# Nanobody substitutions against an Actinopolyspora tetratricopeptide repeat protein

The target is a tetratricopeptide repeat-containing protein from Actinopolyspora, possibly a single domain of it. The binder is a 122-residue nanobody, numbered sequentially rather than by an antibody scheme. All structures and outcomes come from computational prediction, not measurement, and real binding may differ.

Target sequence: MLLDRSLRRRLTPERRTKIRRNLATFHFLGGDYRAALEEYTTLLAEFGDDSGVPVASVLECRFMAATCRMELGEDQRAARELRSLLNEYLRLLPSELERILEVRVQLATLLSNTGETNAARELLRQVLAAATTEESQLHAEQARRMLARLDELGR

Starting nanobody: EVQLQASGGGFVQPGGSLRLSCAASGATGSFKAAGWFRQAPGKEREFVSAIDWGDGDDHYYADSVKGRFTISRDNSKNTVYLQMNSLRAEDTATYYCAWMLGFYGSRDLDYWGQGTQVTVSS

The predicted pose of the binder on its target:
Amino acid sequence: MLLDRSLRRRLTPERRTKIRRNLATFHFLGGDYRAALEEYTTLLAEFGDDSGVPVASVLECRFMAATCRMELGEDQRAARELRSLLNEYLRLLPSELERILEVRVQLATLLSNTGETNAARELLRQVLAAATTEESQLHAEQARRMLARLDELGR
Amino acid sequence: EVQLQASGGGFVQPGGSLRLSCAASGATGSFKAAGWFRQAPGKEREFVSAIDWGDGDDHYYADSVKGRFTISRDNSKNTVYLQMNSLRAEDTATYYCAWMLGFYGSRDLDYWGQGTQVTVSS
Repeated sequence: MLLDRSLRRRLTPERRTKIRRNLATFHFLGGDYRAALEEYTTLLAEFGDDSGVPVASVLECRFMAATCRMELGEDQRAARELRSLLNEYLRLLPSELERILEVRVQLATLLSNTGETNAARELLRQVLAAATTEESQLHAEQARRMLARLDELGR
Repeated sequence: EVQLQASGGGFVQPGGSLRLSCAASGATGSFKAAGWFRQAPGKEREFVSAIDWGDGDDHYYADSVKGRFTISRDNSKNTVYLQMNSLRAEDTATYYCAWMLGFYGSRDLDYWGQGTQVTVSS
């Protein structure tokens, strides 16, 4: 989905970027993952070494793009992108605990779907070890359920 | 706690008009956007329109409704409206409103209203 031409003419570059990101997020929340993915990918290509975009914002766009790919069934690519993203969160923003848990759970889901069961189990155990607060209990419950499912399948 | 009340749905013939309302109550000062989404039976939910007042006054429309639908806001009533004109059978759906606190990396609209049914039929 493209920004309307008349709006583009009246906007600063920063405001245009905000509007584009917001529109992609609205489409994602509405379930149009293809349109959202196309815009997140375009934005990521434009973010370069621009010092005006915080690293947290860049990583969130990467998360949203990978999540769109997951919803579109592009499991292998989404898994590669989430694995790279997890490494960058742990390196650059290790205090983003809830997001790191969410990335691990989503990556484990994708790895389970592609048959990498041992890697998926390890990620889920890492979720359980780190999910020690009330805010993280949803992730912990999800991880326990997924581990039980993997055990059942592996006998 | 924030609660949303969506209303204004109904039955209308093709070419007709309806106005949907979504009033927010509670601690609403932190919201900076609200939107409308719809879901027809057997189909995925889709984005319809949104308004962002966090920095300026920005209006967003899905291509399928541009020129026919208008989103607006009454800040004094904590209410957003969707004026739907030139309605078509394809607009038949349950319409949901949502109010949002943030956009960076968020997959969540923090609060969703109950749906209101719009049926366009001859």

The site is mostly helical. Initially, a hydrophobic patch including target L23, F26 and L29 meets binder framework residues F37, F47 and Y60, along with A50 in CDR2 and M100, F103 and L109 in CDR3. Salt bridges join binder D58 to target R15 and binder R107 to target E102. Each design is compared with the parent sequence, the best so far, and replaces it only if predicted to bind better.

1. The CDR3 variant Y104S/S106T/R107S is predicted to bind about as well as the parent sequence. Position 107 gives up its salt bridge to target E102 and its packing on F28, while T106 picks up target F28 and T67, possibly compensating. Position 104 stays peripheral.

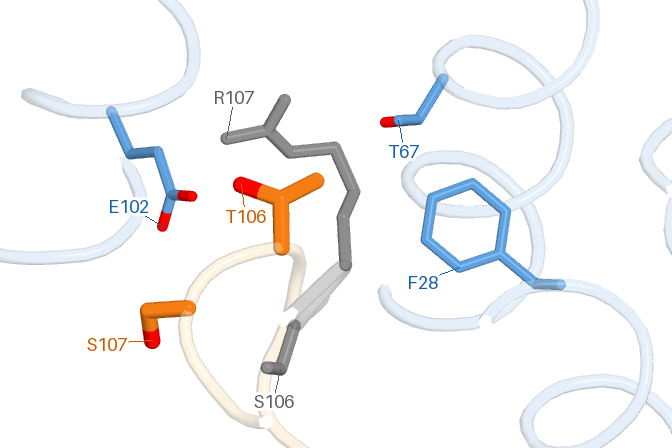
S106T and R107S near target F28, T67 and E102, with old side chains in gray, new ones in orange and target residues in blue. Dashes in these pictures mark polar contacts in a single prediction; the discussion ignores those that don't recur across predictions.

2. Introduced together, D58W, Y104I and S106Q are a large setback for predicted binding. No reliable pose emerges, so the new contacts are unknown. Tryptophan cannot reproduce the salt bridge from CDR2 residue D58 to target R15, which may contribute.

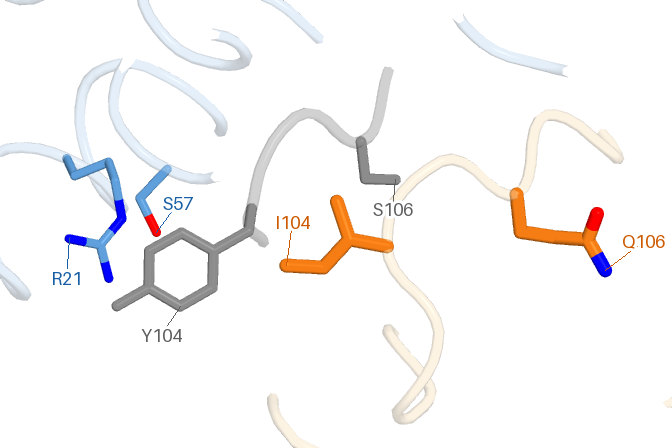
Y104I and S106Q laid onto the earlier pose, near target R21 and S57.

3. The combination A50V/D58W/Y104Q is expected to weaken binding. V50 still rests on target F26 and Q104 has no stable partner, while W58 trades the R15 salt bridge for packing on target I19. The pose shifts, and binder Y60 leaves target N22 and F26. Hydrophobic bulk seems a poor replacement for the charge pair, although D58W is not tested alone.

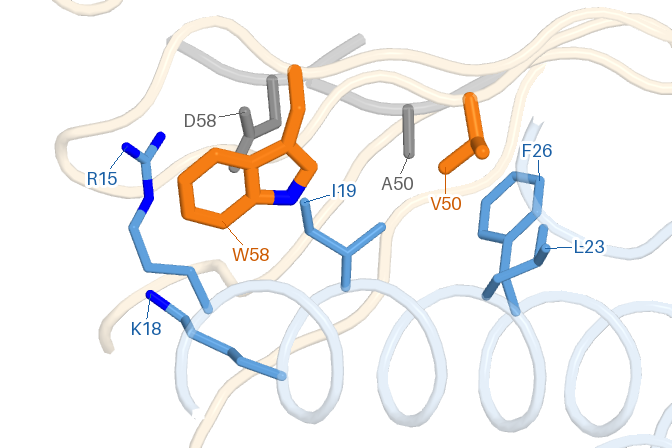
D58W and A50V with target R15, I19 and F26.

4. Basically, A33Y/A50Y/M100V pushes predicted binding sharply downward, leaving no dependable pose. In the parent sequence, A50 and M100 lie against target F26, and A33 in CDR1 grazes it. Two tyrosines in place of alanines plausibly overcrowd that ring.

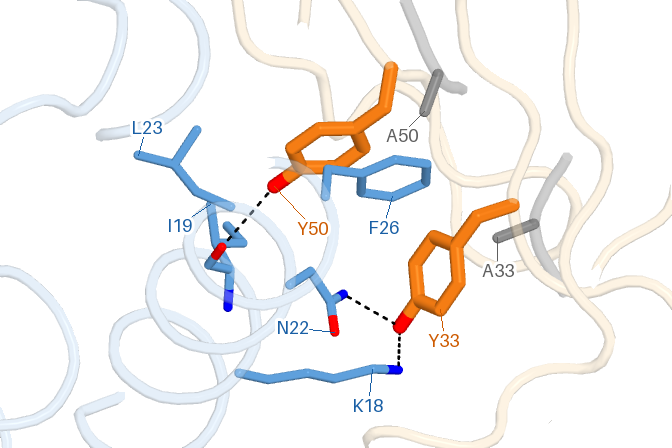
A50Y and A33Y with target N22, L23 and F26.

5. Next comes G54S/M100I/F103N. It helps predicted binding and becomes the parent sequence. I100 keeps target F26 and adds L29, suggesting that its branched side chain suits the hydrophobic patch. N103 relinquishes target N22 and F26, which binder Y104 now covers, and S54 in CDR2 just reaches target K18. The gain cannot be assigned to one substitution.

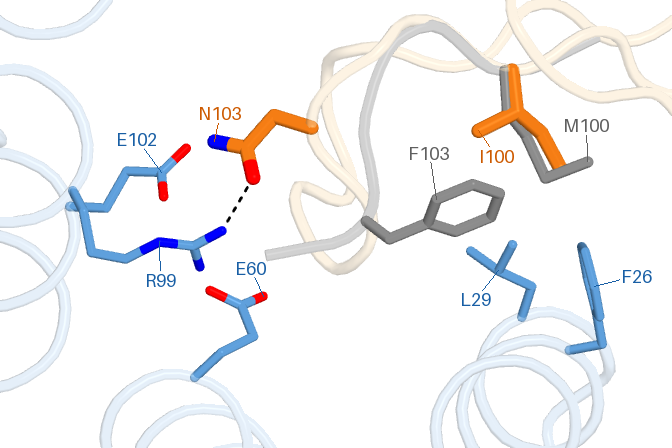
M100I and F103N with target F26, L29 and R99.

6. Against this new parent sequence, the Y104S/S106L/D110A variant is predicted to bind better, and it is carried forward. S104 abandons the tyrosine's packing on target N22, T25 and F26. However, L106 meets target M64 where serine had no steady partner, and A110 settles against target L29, a nonpolar neighbor that probably suits it better than aspartate. The pose shifts, with binder D52 gaining a salt bridge to target K18 and binder K32 a hydrogen bond to N22.

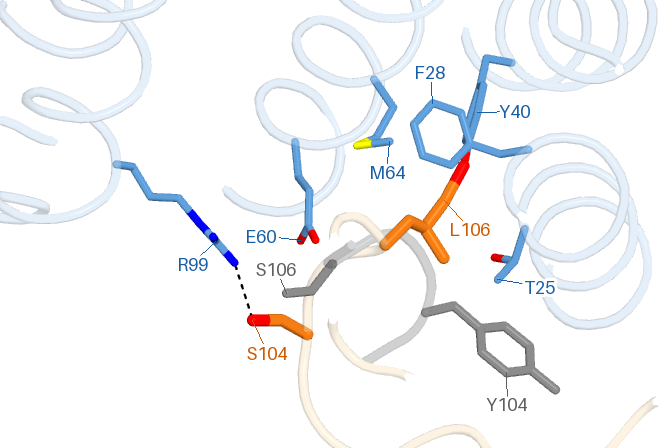
Y104S and S106L with target T25, M64 and R99.

7. Combined, K32L, D58K and L106I are a major setback for modelled binding. L32 cannot keep the hydrogen bond to target N22, and I106 moves from target M64 to T25 as the pose changes. K58 forfeits salt bridges to target R9, R15 and K18. Placing a positive charge by this basic cluster is a likely cause, though not an isolated one.

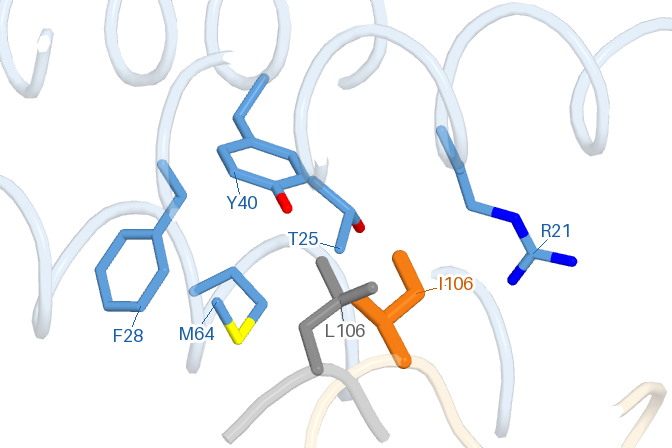
L106I with target T25, F28 and M64.

8. The pair L101P/G102S is expected to improve binding and is adopted as the parent sequence. Neither CDR3 position holds a steady target contact before or after, so the effect appears indirect. Proline restricts the backbone and serine is less flexible than glycine, which may favor a different loop shape. Binder L106 now lies against target E60, F63, R99 and E102, with a backbone hydrogen bond to E102. The R107 salt bridge to target E102 and the K32 bond to N22 are lost.

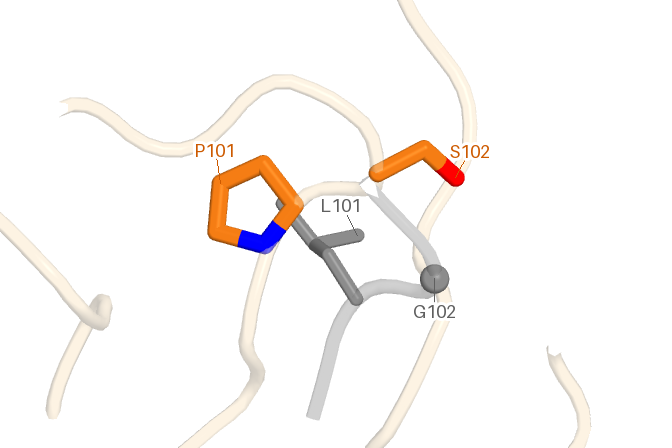
L101P and G102S, with no target residue close enough to draw.

9. Together, L106T, D108V and A110N drive predicted binding steeply down. The shorter T106 only brushes target R99 and E102, N110 loosens from target L29, and position 108 remains uninvolved. Binder R107 also loses its hold on target E102 and Q106, suggesting that leucine at 106 helps seat its neighbor.

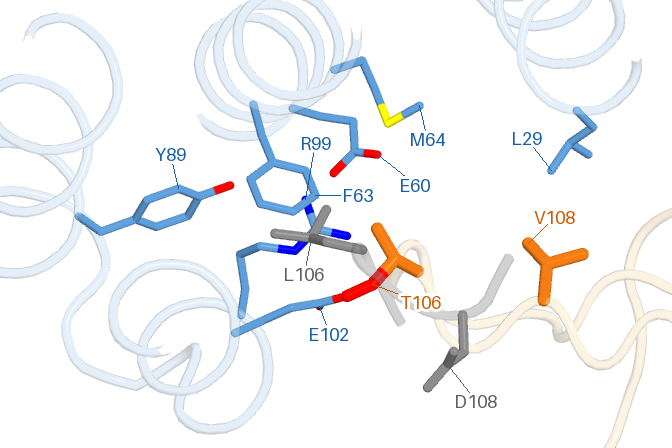
L106T and D108V with target L29, F63, R99 and E102.

10. Consider I100L/L106E, which hurts predicted binding. L100 only skims target T25 and F26, whereas isoleucine packs on F26 and L29, so side-chain shape may matter here. E106 leaves the leucine's site and forms a salt bridge with target R21, but sits near the like charge of target E60, which probably offsets that benefit.

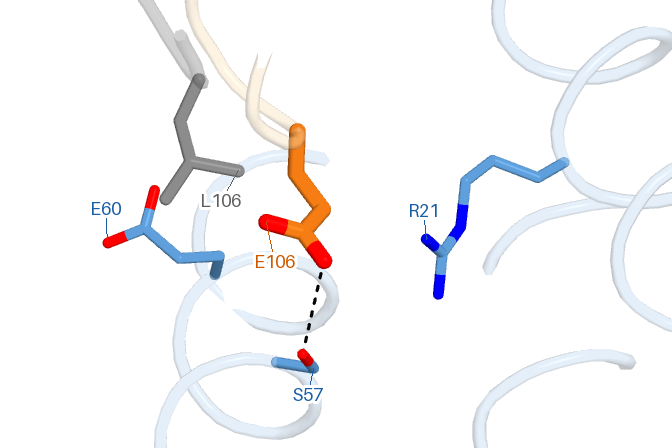
L106E with target R21, S57 and E60.

11. The S54G/P101L/L106S variant, which restores three starting residues, is predicted to bind far worse than the parent sequence. G54 loses the serine's hydrogen bond to target K18, and position 101 still has no partner. S106 appears too small to fill the leucine's place, and binder R107 comes away from target F63.

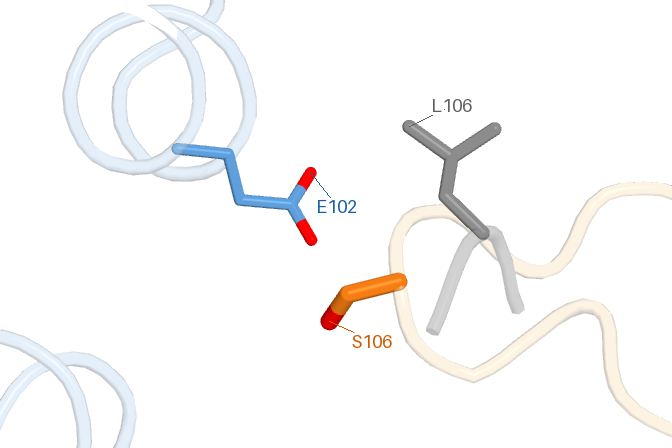
L106S with target E102.

12. In this binder, N103L/L106S/A110G is a severe setback for computed binding. L103, like the asparagine before it, finds no stable contact. S106 retains only a faint touch on target R99 and E102, and G110 lacks the methyl group that meets target L29. The pose shifts and binder F37 leaves target L29 and G30, so the disruption extends to the framework.

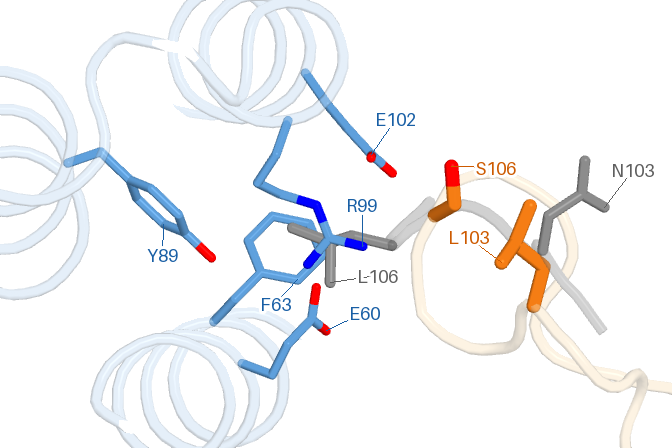
L106S and N103L with target E60, F63, R99 and E102.

13. The set L106S/D108E/A110N is expected to weaken binding greatly. Positions 106 and 110 both lose their target contacts, and E108 gains none. The salt bridge from binder D52 to target K18 also disappears. As in design 9, polar residues at both 106 and 110 seem unable to replace nonpolar packing.

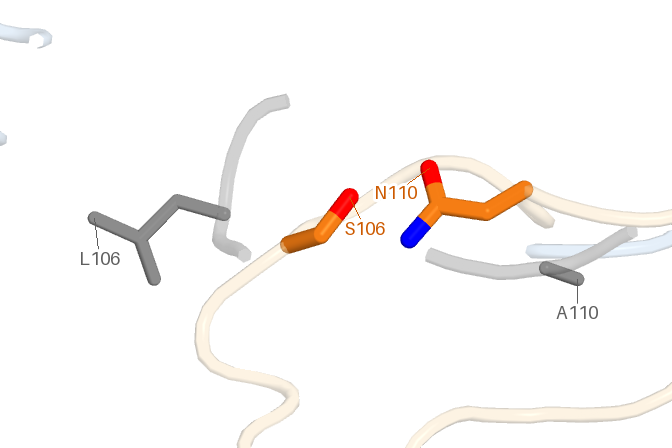
L106S and A110N, with no target residue close enough to draw.

14. Overall, S104G/G105T leaves predicted binding about where it is, and the parent sequence stays. Position 104 loses a backbone hydrogen bond to target R99. T105 packs on target E102, which glycine only grazes, while binder L106 exchanges E102 for M64. These gains and losses may roughly cancel.

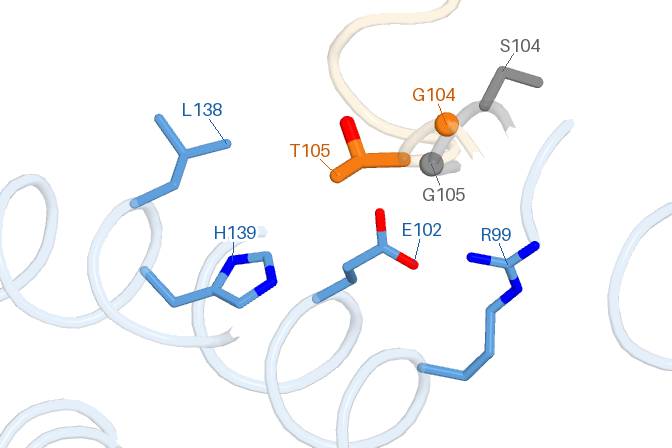
G105T and S104G with target R99 and E102.

15. Now take I100M/L106T/A110D. It substantially lowers predicted binding. M100 keeps only a marginal contact with target L29, T106 leaves the site around target F63 and E102, and the charged D110 detaches from L29. Binder D52 also releases target K18 and N22, suggesting that CDR3 packing helps hold CDR2 in place.

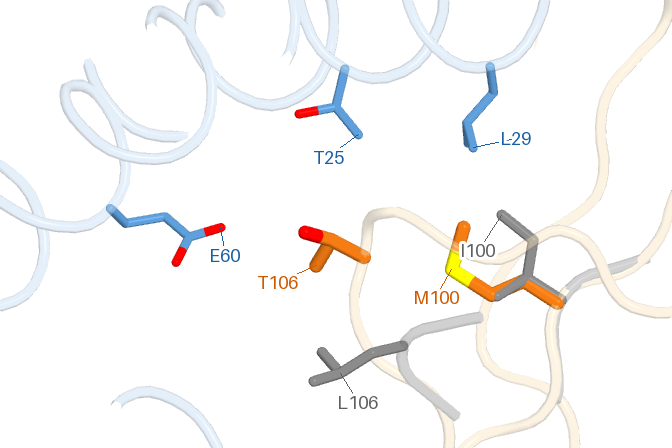
L106T and I100M with target T25, L29 and E60.

The best sequence is design 8, which is predicted to bind far better than the start and has a confidently modelled interface. It carries G54S, M100I, L101P, G102S, F103N, Y104S, S106L and D110A.

Final nanobody: EVQLQASGGGFVQPGGSLRLSCAASGATGSFKAAGWFRQAPGKEREFVSAIDWSDGDDHYYADSVKGRFTISRDNSKNTVYLQMNSLRAEDTATYYCAWIPSNSGLRDLAYWGQGTQVTVSS

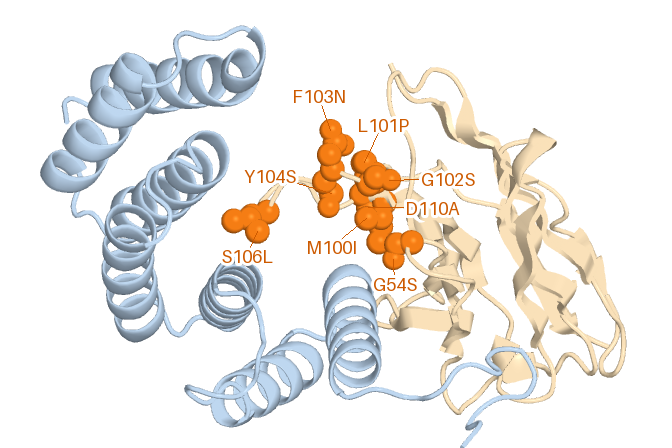
The final complex, with the target in pale blue, the binder in pale orange and side chains that differ from the start as orange spheres.

The predictions favor a binder that covers three areas of this target. The hydrophobic patch around target F26 and L29 takes aromatics at binder 37, 47 and 60, isoleucine at 100, leucine at 109 and alanine at 50 and 110. The basic cluster of target R9, R15 and K18 pairs with aspartates at binder 52 and 58, supported by a hydrogen bond from S54. The surface around target F63 and E102 accepts leucine at binder 106, with R107 reaching on to target Q106 and Q142. Binder P101 and S102 appear to support this arrangement indirectly, while 104 and 105 tolerate some change.

The predictions disfavor designs with larger residues at binder 33 or 50, tryptophan or lysine at 58, polar residues or glycine at 110, or any tested replacement of I100 or L106. Because every design combines substitutions, these preferences are inferences rather than single-residue effects.